User: The target is a WGR domain-containing protein from Pacificimonas flava, or possibly one domain of it: MSANLPFKPLAFRACSENGRIARHYEIEASRDLFGGTIVETRWGRIGQRYRECRRFFPSEEEAAEYVRTILNRRAHAERRIGIPYRLF

The starting minibinder is: GKIKEAKELMKKLSEEELEVMKELAEIQYEVVRQRRLTLPELAEEKNFDVEKFREMAKKNPAFYELARLVYIMTTDQLEEFIKIIKKAVNQ

Computed backbone of the complex, before any changes:
């Protein structure tokens, strides 16, 4: 079972009341044609062209570790900017 | 960067390998642009020969490495790479 991998995309948004912070973050796992896993992240200011990064992982365990690290960083970003990322 | 590395790897591919790599890149570009189907799903829809692709990757390390680069290229990099590889296939 590929538990903890976001084969259904997860998207988060952090928006301040005054609009100065309007951020989007998205993470998705998919399969490649070698039996490995690709983890894609897309992020940036809402309404602008998002940045993107894709990483290849031969094992699902490595991909899950990377996803966990990213999600933990999102939780820490909430403390740093004082605005929670909400599931979108 | 990835485009420069991809050009160097292309020099190590046969004409048949270049054609298969072009097909992979075009499918991957459609996947990331349209976000309708996953790579395996779209490959199946296009009748991409996954077994032949895997055999080429096993036999030629440069083919495998270039495929890995294609998987992780951004949308803009894929668009640029497809222009480059189309030229190589047409020569």
């Amino acid at each position: 079972m590929s538990a903890n991998l976001p084969f259904k995309p997860l998207a988060f948004r952090a928006c301040s009341e005054n609009g100065r912070i309007a951020r989007h973050y998205e993470i998705e796992a998919s399969r490649d044609l070698f039996g490995g896993t690709i983890v894609e992240t897309r992020w940036g200011r809402i309404g602008q062209r998002y940045r993107e990064c894709r990483r290849f992982f031969p094992s699902e365990e490595e991909a899950a570790e990377y996803v966990r690290t990213i999600l933990n960083r999102r939780a820490h970003a909430e403390r740093r900017i004082g605005i929670p990322y909400r599931l979108f | 960067g990835k485009i420069k590395e991809a050009k160097e790897l292309m020099k190590k591919l046969s004409e048949e390998e270049l054609e298969v790599m072009k097909e992979l890149a075009e499918i991957q570009y459609e996947v990331v642009r349209q976000r309708r189907l996953t790579l395996p799903e779209l490959a199946e829809e296009k009748n991409f020969d996954v077994e032949k692709f895997r055999e080429m990757a096993k036999k030629n390390p440069a083919f495998y490495e270039l495929a890995r680069l294609v998987y992780i290229m951004t949308t803009d990099q894929l668009e640029e790479f497809i222009k480059i590889i189309k030229k190589a296939v047409n020569q």

How does it sit?

Expert: Binder helices 3 to 5 surround the target's loop residues L33 and F34. Binder residues 72 to 75 run along the target's strand at E52 to R55, while binder R35 and D76 form salt bridges with target E40 and R49. All structures and outcomes here are computed, and no binder has been made or tested.

User: Does N90G bind more tightly or more loosely than the starting design?

Expert: Neither; it is predicted to bind about as well. This loop position near the binder's end has no steady target contact with either residue. The start remains the running best.

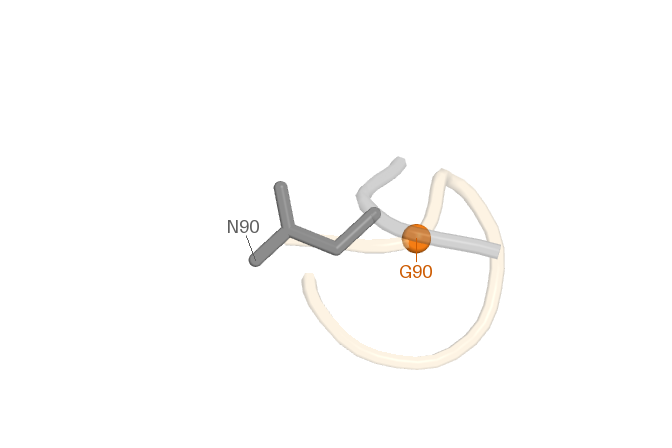
N90G, with no target residue close enough to draw; close-ups show old side chains in gray, new ones in orange and target residues in blue. In every panel, a dashed line is a polar contact in that particular model; a bond that most other predictions lack is treated as absent in the text.

User: How would A67G change the interaction?

Expert: It is predicted to weaken it. In helix 5, alanine rests against target F34, which glycine hardly reaches. Losing the methyl group probably loosens the packing and may destabilize the helix.

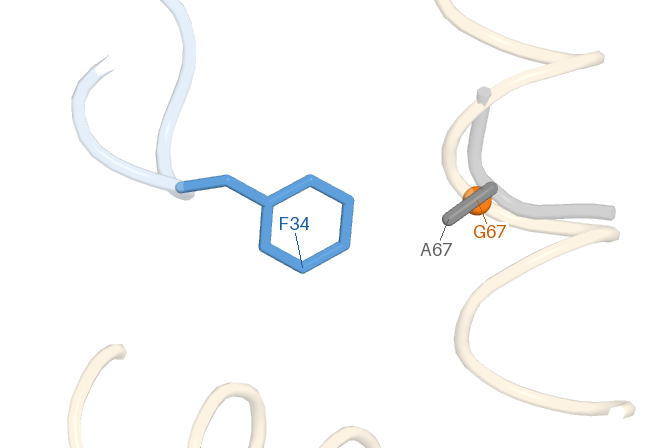
A67G beside target F34.

User: Is F53L/R54K an upgrade over the running best?

Expert: Yes, a predicted upgrade, and it becomes the running best. In helix 4, leucine keeps phenylalanine's contacts with target L33 and F34. Lysine gives up arginine's hydrogen bond to the L33 backbone and only grazes both residues. These contacts don't explain the gain, and neither mutation can be credited alone.

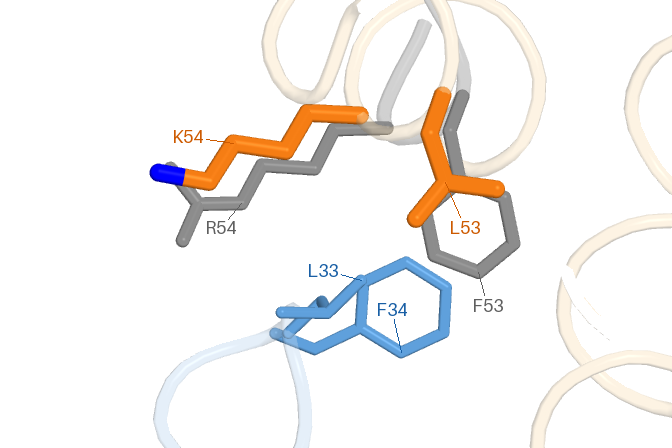
F53L/R54K with target L33 and F34.

User: Is the R35Q/R68M version a better binder?

Expert: No, it is predicted to be far poorer. Glutamine in the binder's loop still lies against target R42 but loses the salt bridge to E40. Methionine in helix 5 keeps target F56 and adds F34. The lost charge pair may matter, though both arginines change together.

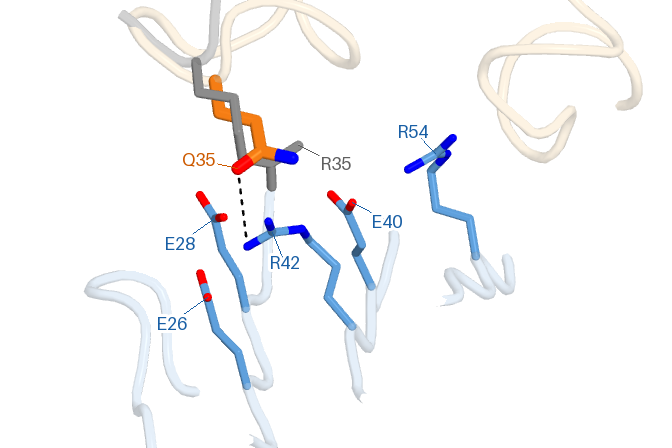
R35Q with target E26, E28, E40, R42 and R54.

User: Would you expect N90G, now added to F53L/R54K, to bind less well?

Expert: No, comparable binding is expected. The position again makes no lasting contact with the target, so the running best stays.

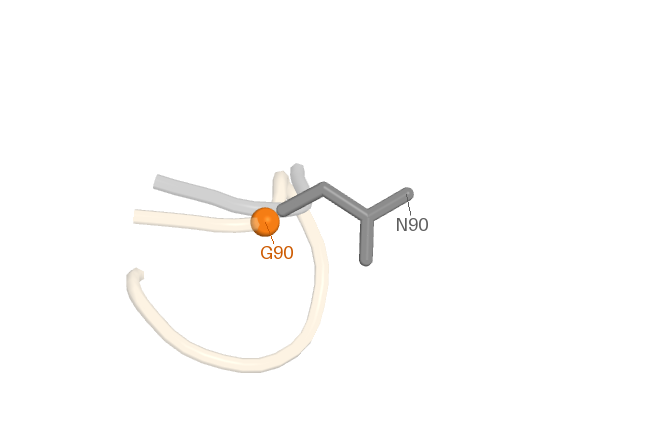
N90G, with no target residue near enough to show.

User: Would V32D/T75F be stronger or weaker?

Expert: Much weaker, by prediction. In helix 2, aspartate replaces valine's packing on target R54 with a salt bridge. In helix 6, phenylalanine loses both threonine's backbone and side-chain hydrogen bonds to target E52. That loss plausibly outweighs the new charge pair, but the effects aren't separated.

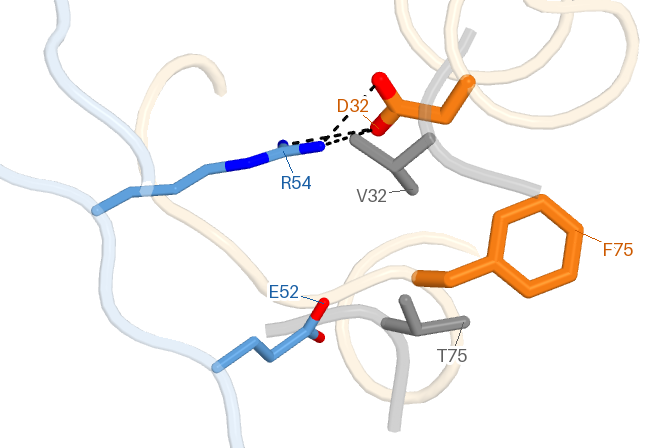
V32D/T75F with target E52 and R54.

User: Does Y64F/T74D bind more tightly or more loosely?

Expert: More loosely, the predictions say. Binder position 64 in helix 5 still meets target F34, and loop position 74 still meets target E52. Aspartate beside that glutamate could be repelled, although the missing tyrosine hydroxyl might also contribute.

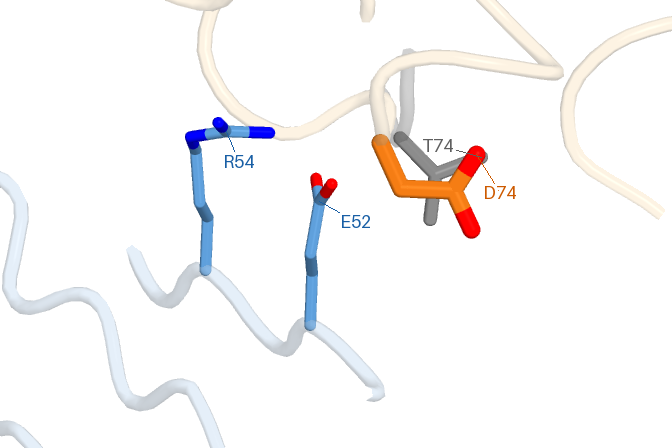
T74D with target E52 and R54.

User: What would Y71F do to the interaction?

Expert: It is predicted to strengthen it, and joins F53L/R54K in the running best. The helix 5 ring keeps target D32 and F34 and adds packing on L33, while binder K54 settles against F34. Removing the hydroxyl probably suits this largely nonpolar spot.

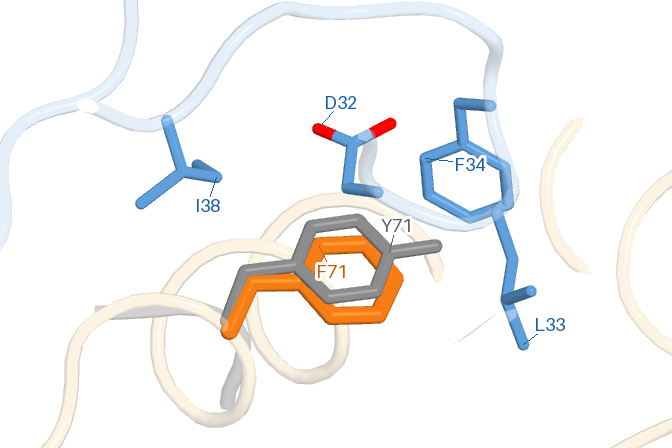
Y71F with target D32, L33, F34 and I38.

User: Is L39E an upgrade?

Expert: No, a predicted downgrade. In helix 3, glutamate retains the contact with target L33 and gains a salt bridge to target R54. The backbone hydrogen bond to that arginine shifts from binder M73 to F71. Placing a charge against L33 may cost more than the bridge returns.

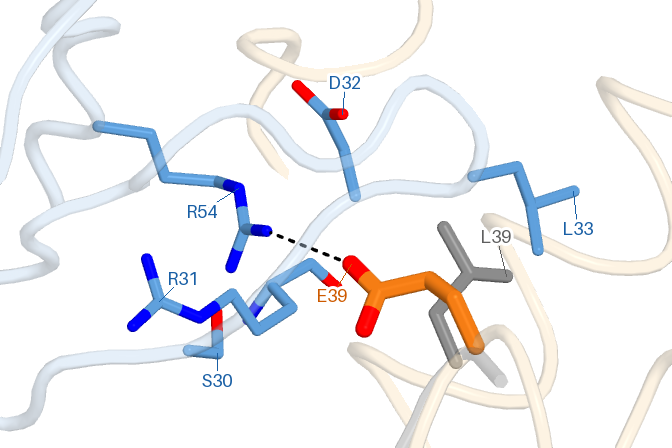
L39E with target S30, R31, D32, L33 and R54.

User: Does L24M make a better binder?

Expert: No, they're on par in the predictions. Either helix 2 side chain only brushes target L33. Binder A43 loses its contact with L33 at no evident cost, and the running best is unchanged.

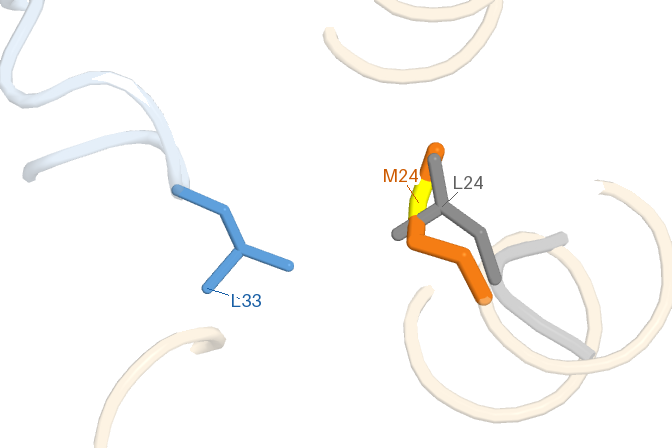
L24M near target L33.

User: Would you anticipate poorer binding from I72Y?

Expert: Yes, much weaker binding is expected. Isoleucine in helix 5 lies against target R54 and R55, whereas tyrosine leaves both for F56. The larger ring probably cannot fit isoleucine's place along the strand.

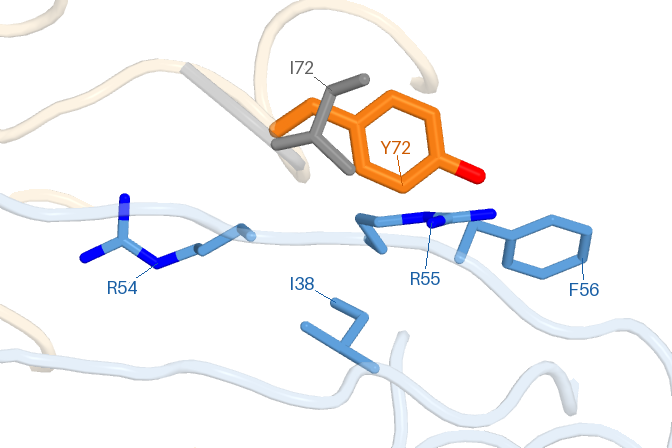
I72Y with target I38, R54, R55 and F56.

User: Would you call R68V/D76E stronger or weaker?

Expert: Weaker, as modelled. Binder R68 now spans target F34 and F56, but valine reaches only F56. In helix 6, the longer glutamate loses aspartate's salt bridge to target R49, despite having the same charge. Binder F71 also loses target L33. Either mutation could be responsible.

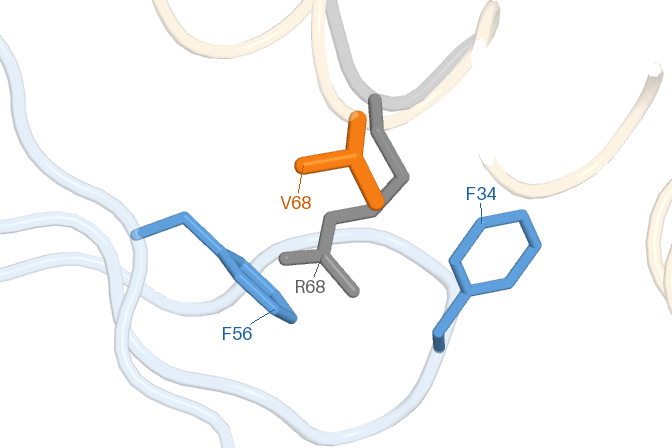
R68V with target F34 and F56.

User: Is binding tighter or looser with R68W?

Expert: Far looser, according to the prediction. Tryptophan keeps target F34 and F56 and adds D32, but binder F71 again comes away from target L33. A bulky ring may disturb its neighbor's fit, and it removes a positive charge near the acidic D32.

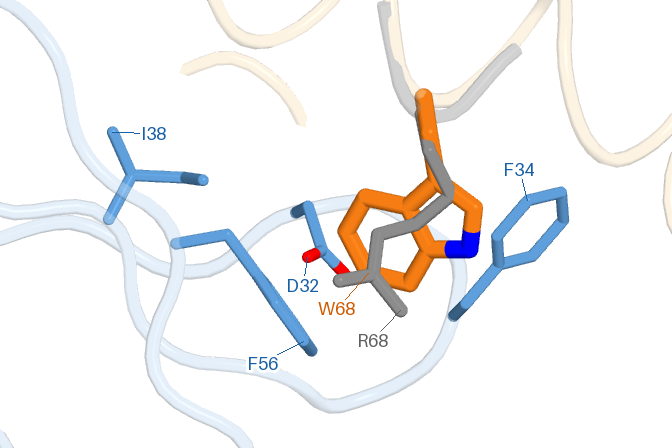
R68W with target D32, F34, I38 and F56.

User: How would R35M/R68M affect the interaction?

Expert: It is predicted to weaken it greatly. Binder M35 touches target R42 but cannot form the salt bridge to E40. Binder M68 keeps both target phenylalanines, yet F71 loses target L33. This echoes R35Q/R68M, but since both pairs contain R68M, the role of position 35 remains unresolved.

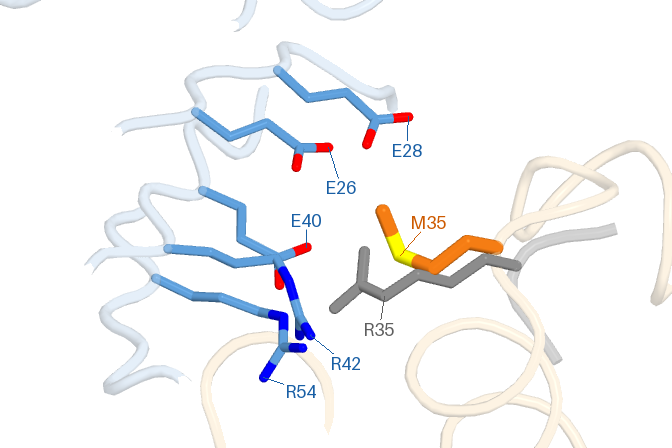
R35M with target E26, E28, E40, R42 and R54.

User: Is A43Y/Y64F a step up?

Expert: No, it is computed to be a large step down. Binder position 43 in helix 3 still contacts target L33, and position 64 still contacts F34, so the contacts offer little explanation. Tyrosine may crowd alanine's space, but Y64F, shared with an earlier weaker pair, could contribute.

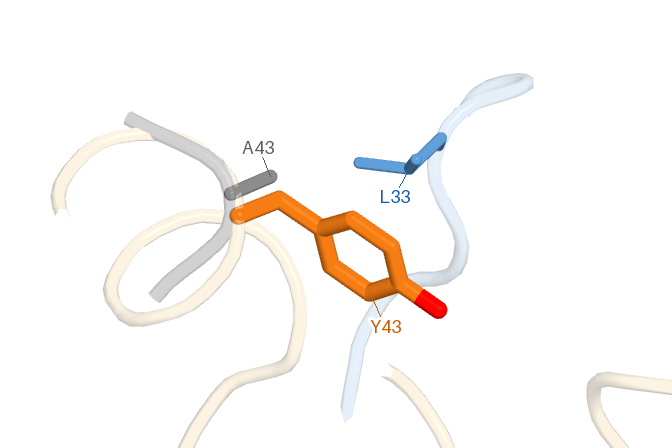
A43Y beside target L33.

User: Is the A57G version a better binder?

Expert: No, the two are predicted to be level, so the running best stands. Glycine gives up alanine's contact with target F34. This helix 4 methyl group appears more dispensable than the one at binder position 67.

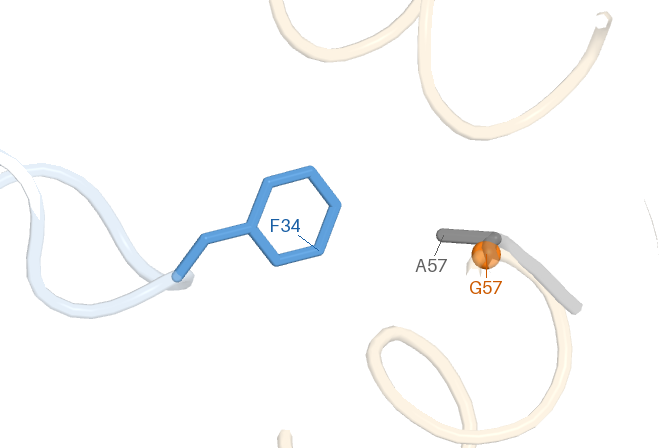
A57G near target F34.

User: Should V50W/E79F be expected to bind less well?

Expert: Yes, far weaker binding is predicted. Valine in helix 4 nestles against target L33, which tryptophan only skims, and binder A43 and K54 lose L33 and F34 respectively. Position 79 in helix 6 has no steady target contact either way. Tryptophan may distort the pocket, though an indirect effect of E79F is possible.

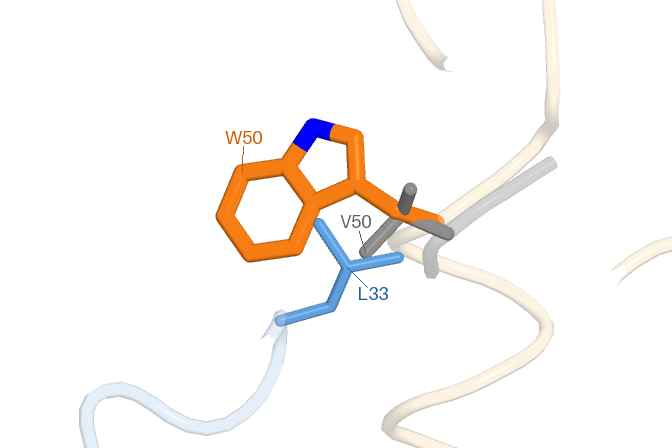
V50W beside target L33.

User: Would V32Y give a stronger or weaker binder?

Expert: Neither; predicted binding is comparable, and the mutation isn't kept. Tyrosine preserves the packing on target R54 and adds a hydrogen bond to it. Binder R35 gains a salt bridge to target E28, while binder I72 loses target R55. These changes may offset one another.

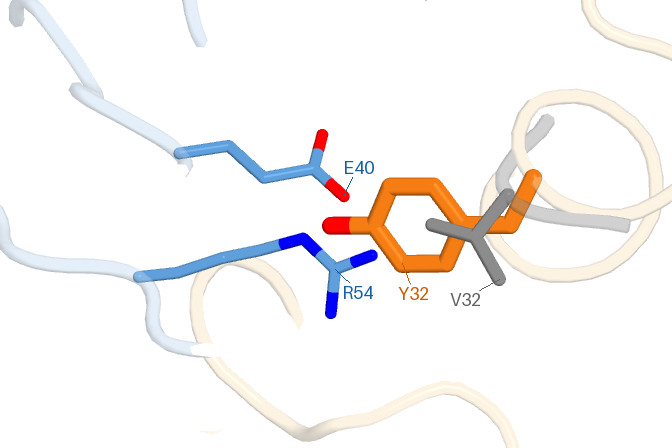
V32Y with target E40 and R54.

User: Which design is best overall?

Expert: The one carrying F53L/R54K/Y71F. It is predicted to bind far better than the start, and its interface is modelled with confidence: GKIKEAKELMKKLSEEELEVMKELAEIQYEVVRQRRLTLPELAEEKNFDVEKLKEMAKKNPAFYELARLVFIMTTDQLEEFIKIIKKAVNQ

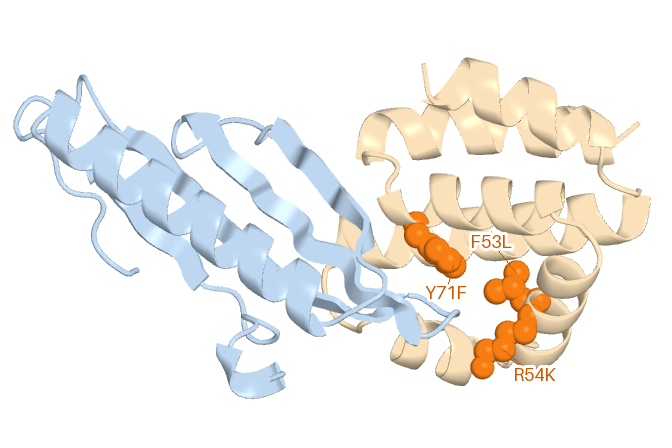
The final complex, with the target in pale blue, the binder in pale orange and side chains that differ from the start as orange spheres.

User: What does this target want from a binder?

Expert: The predictions favor a snug, mostly nonpolar pocket around target L33 and F34. On the binder, that means leucine rather than glutamate at 39, alanine rather than glycine at 67, phenylalanine rather than tyrosine at 71, and L53 together with K54. Beside the target's strands, they favor compact I72, and R68 reaching across target F34 and F56.

The best design also retains backbone hydrogen bonding from binder M73 to target R54, hydrogen bonds from T75 to target E52, and salt bridges from R35 and D76 to target E40 and R49. R35, T75 and D76 change only in paired rounds, so their individual worth is uncertain. Binder positions 24, 32, 57 and 90 tolerate the single mutations tried.

The predictions argue against large rings at binder positions 68 and 72 and, less certainly, at 43, 50 and 75. They also discourage adding acidic residues beside target L33 or, more tentatively, E52. An extra salt bridge or hydrogen bond is no guarantee of better predicted binding, particularly when it displaces existing contacts.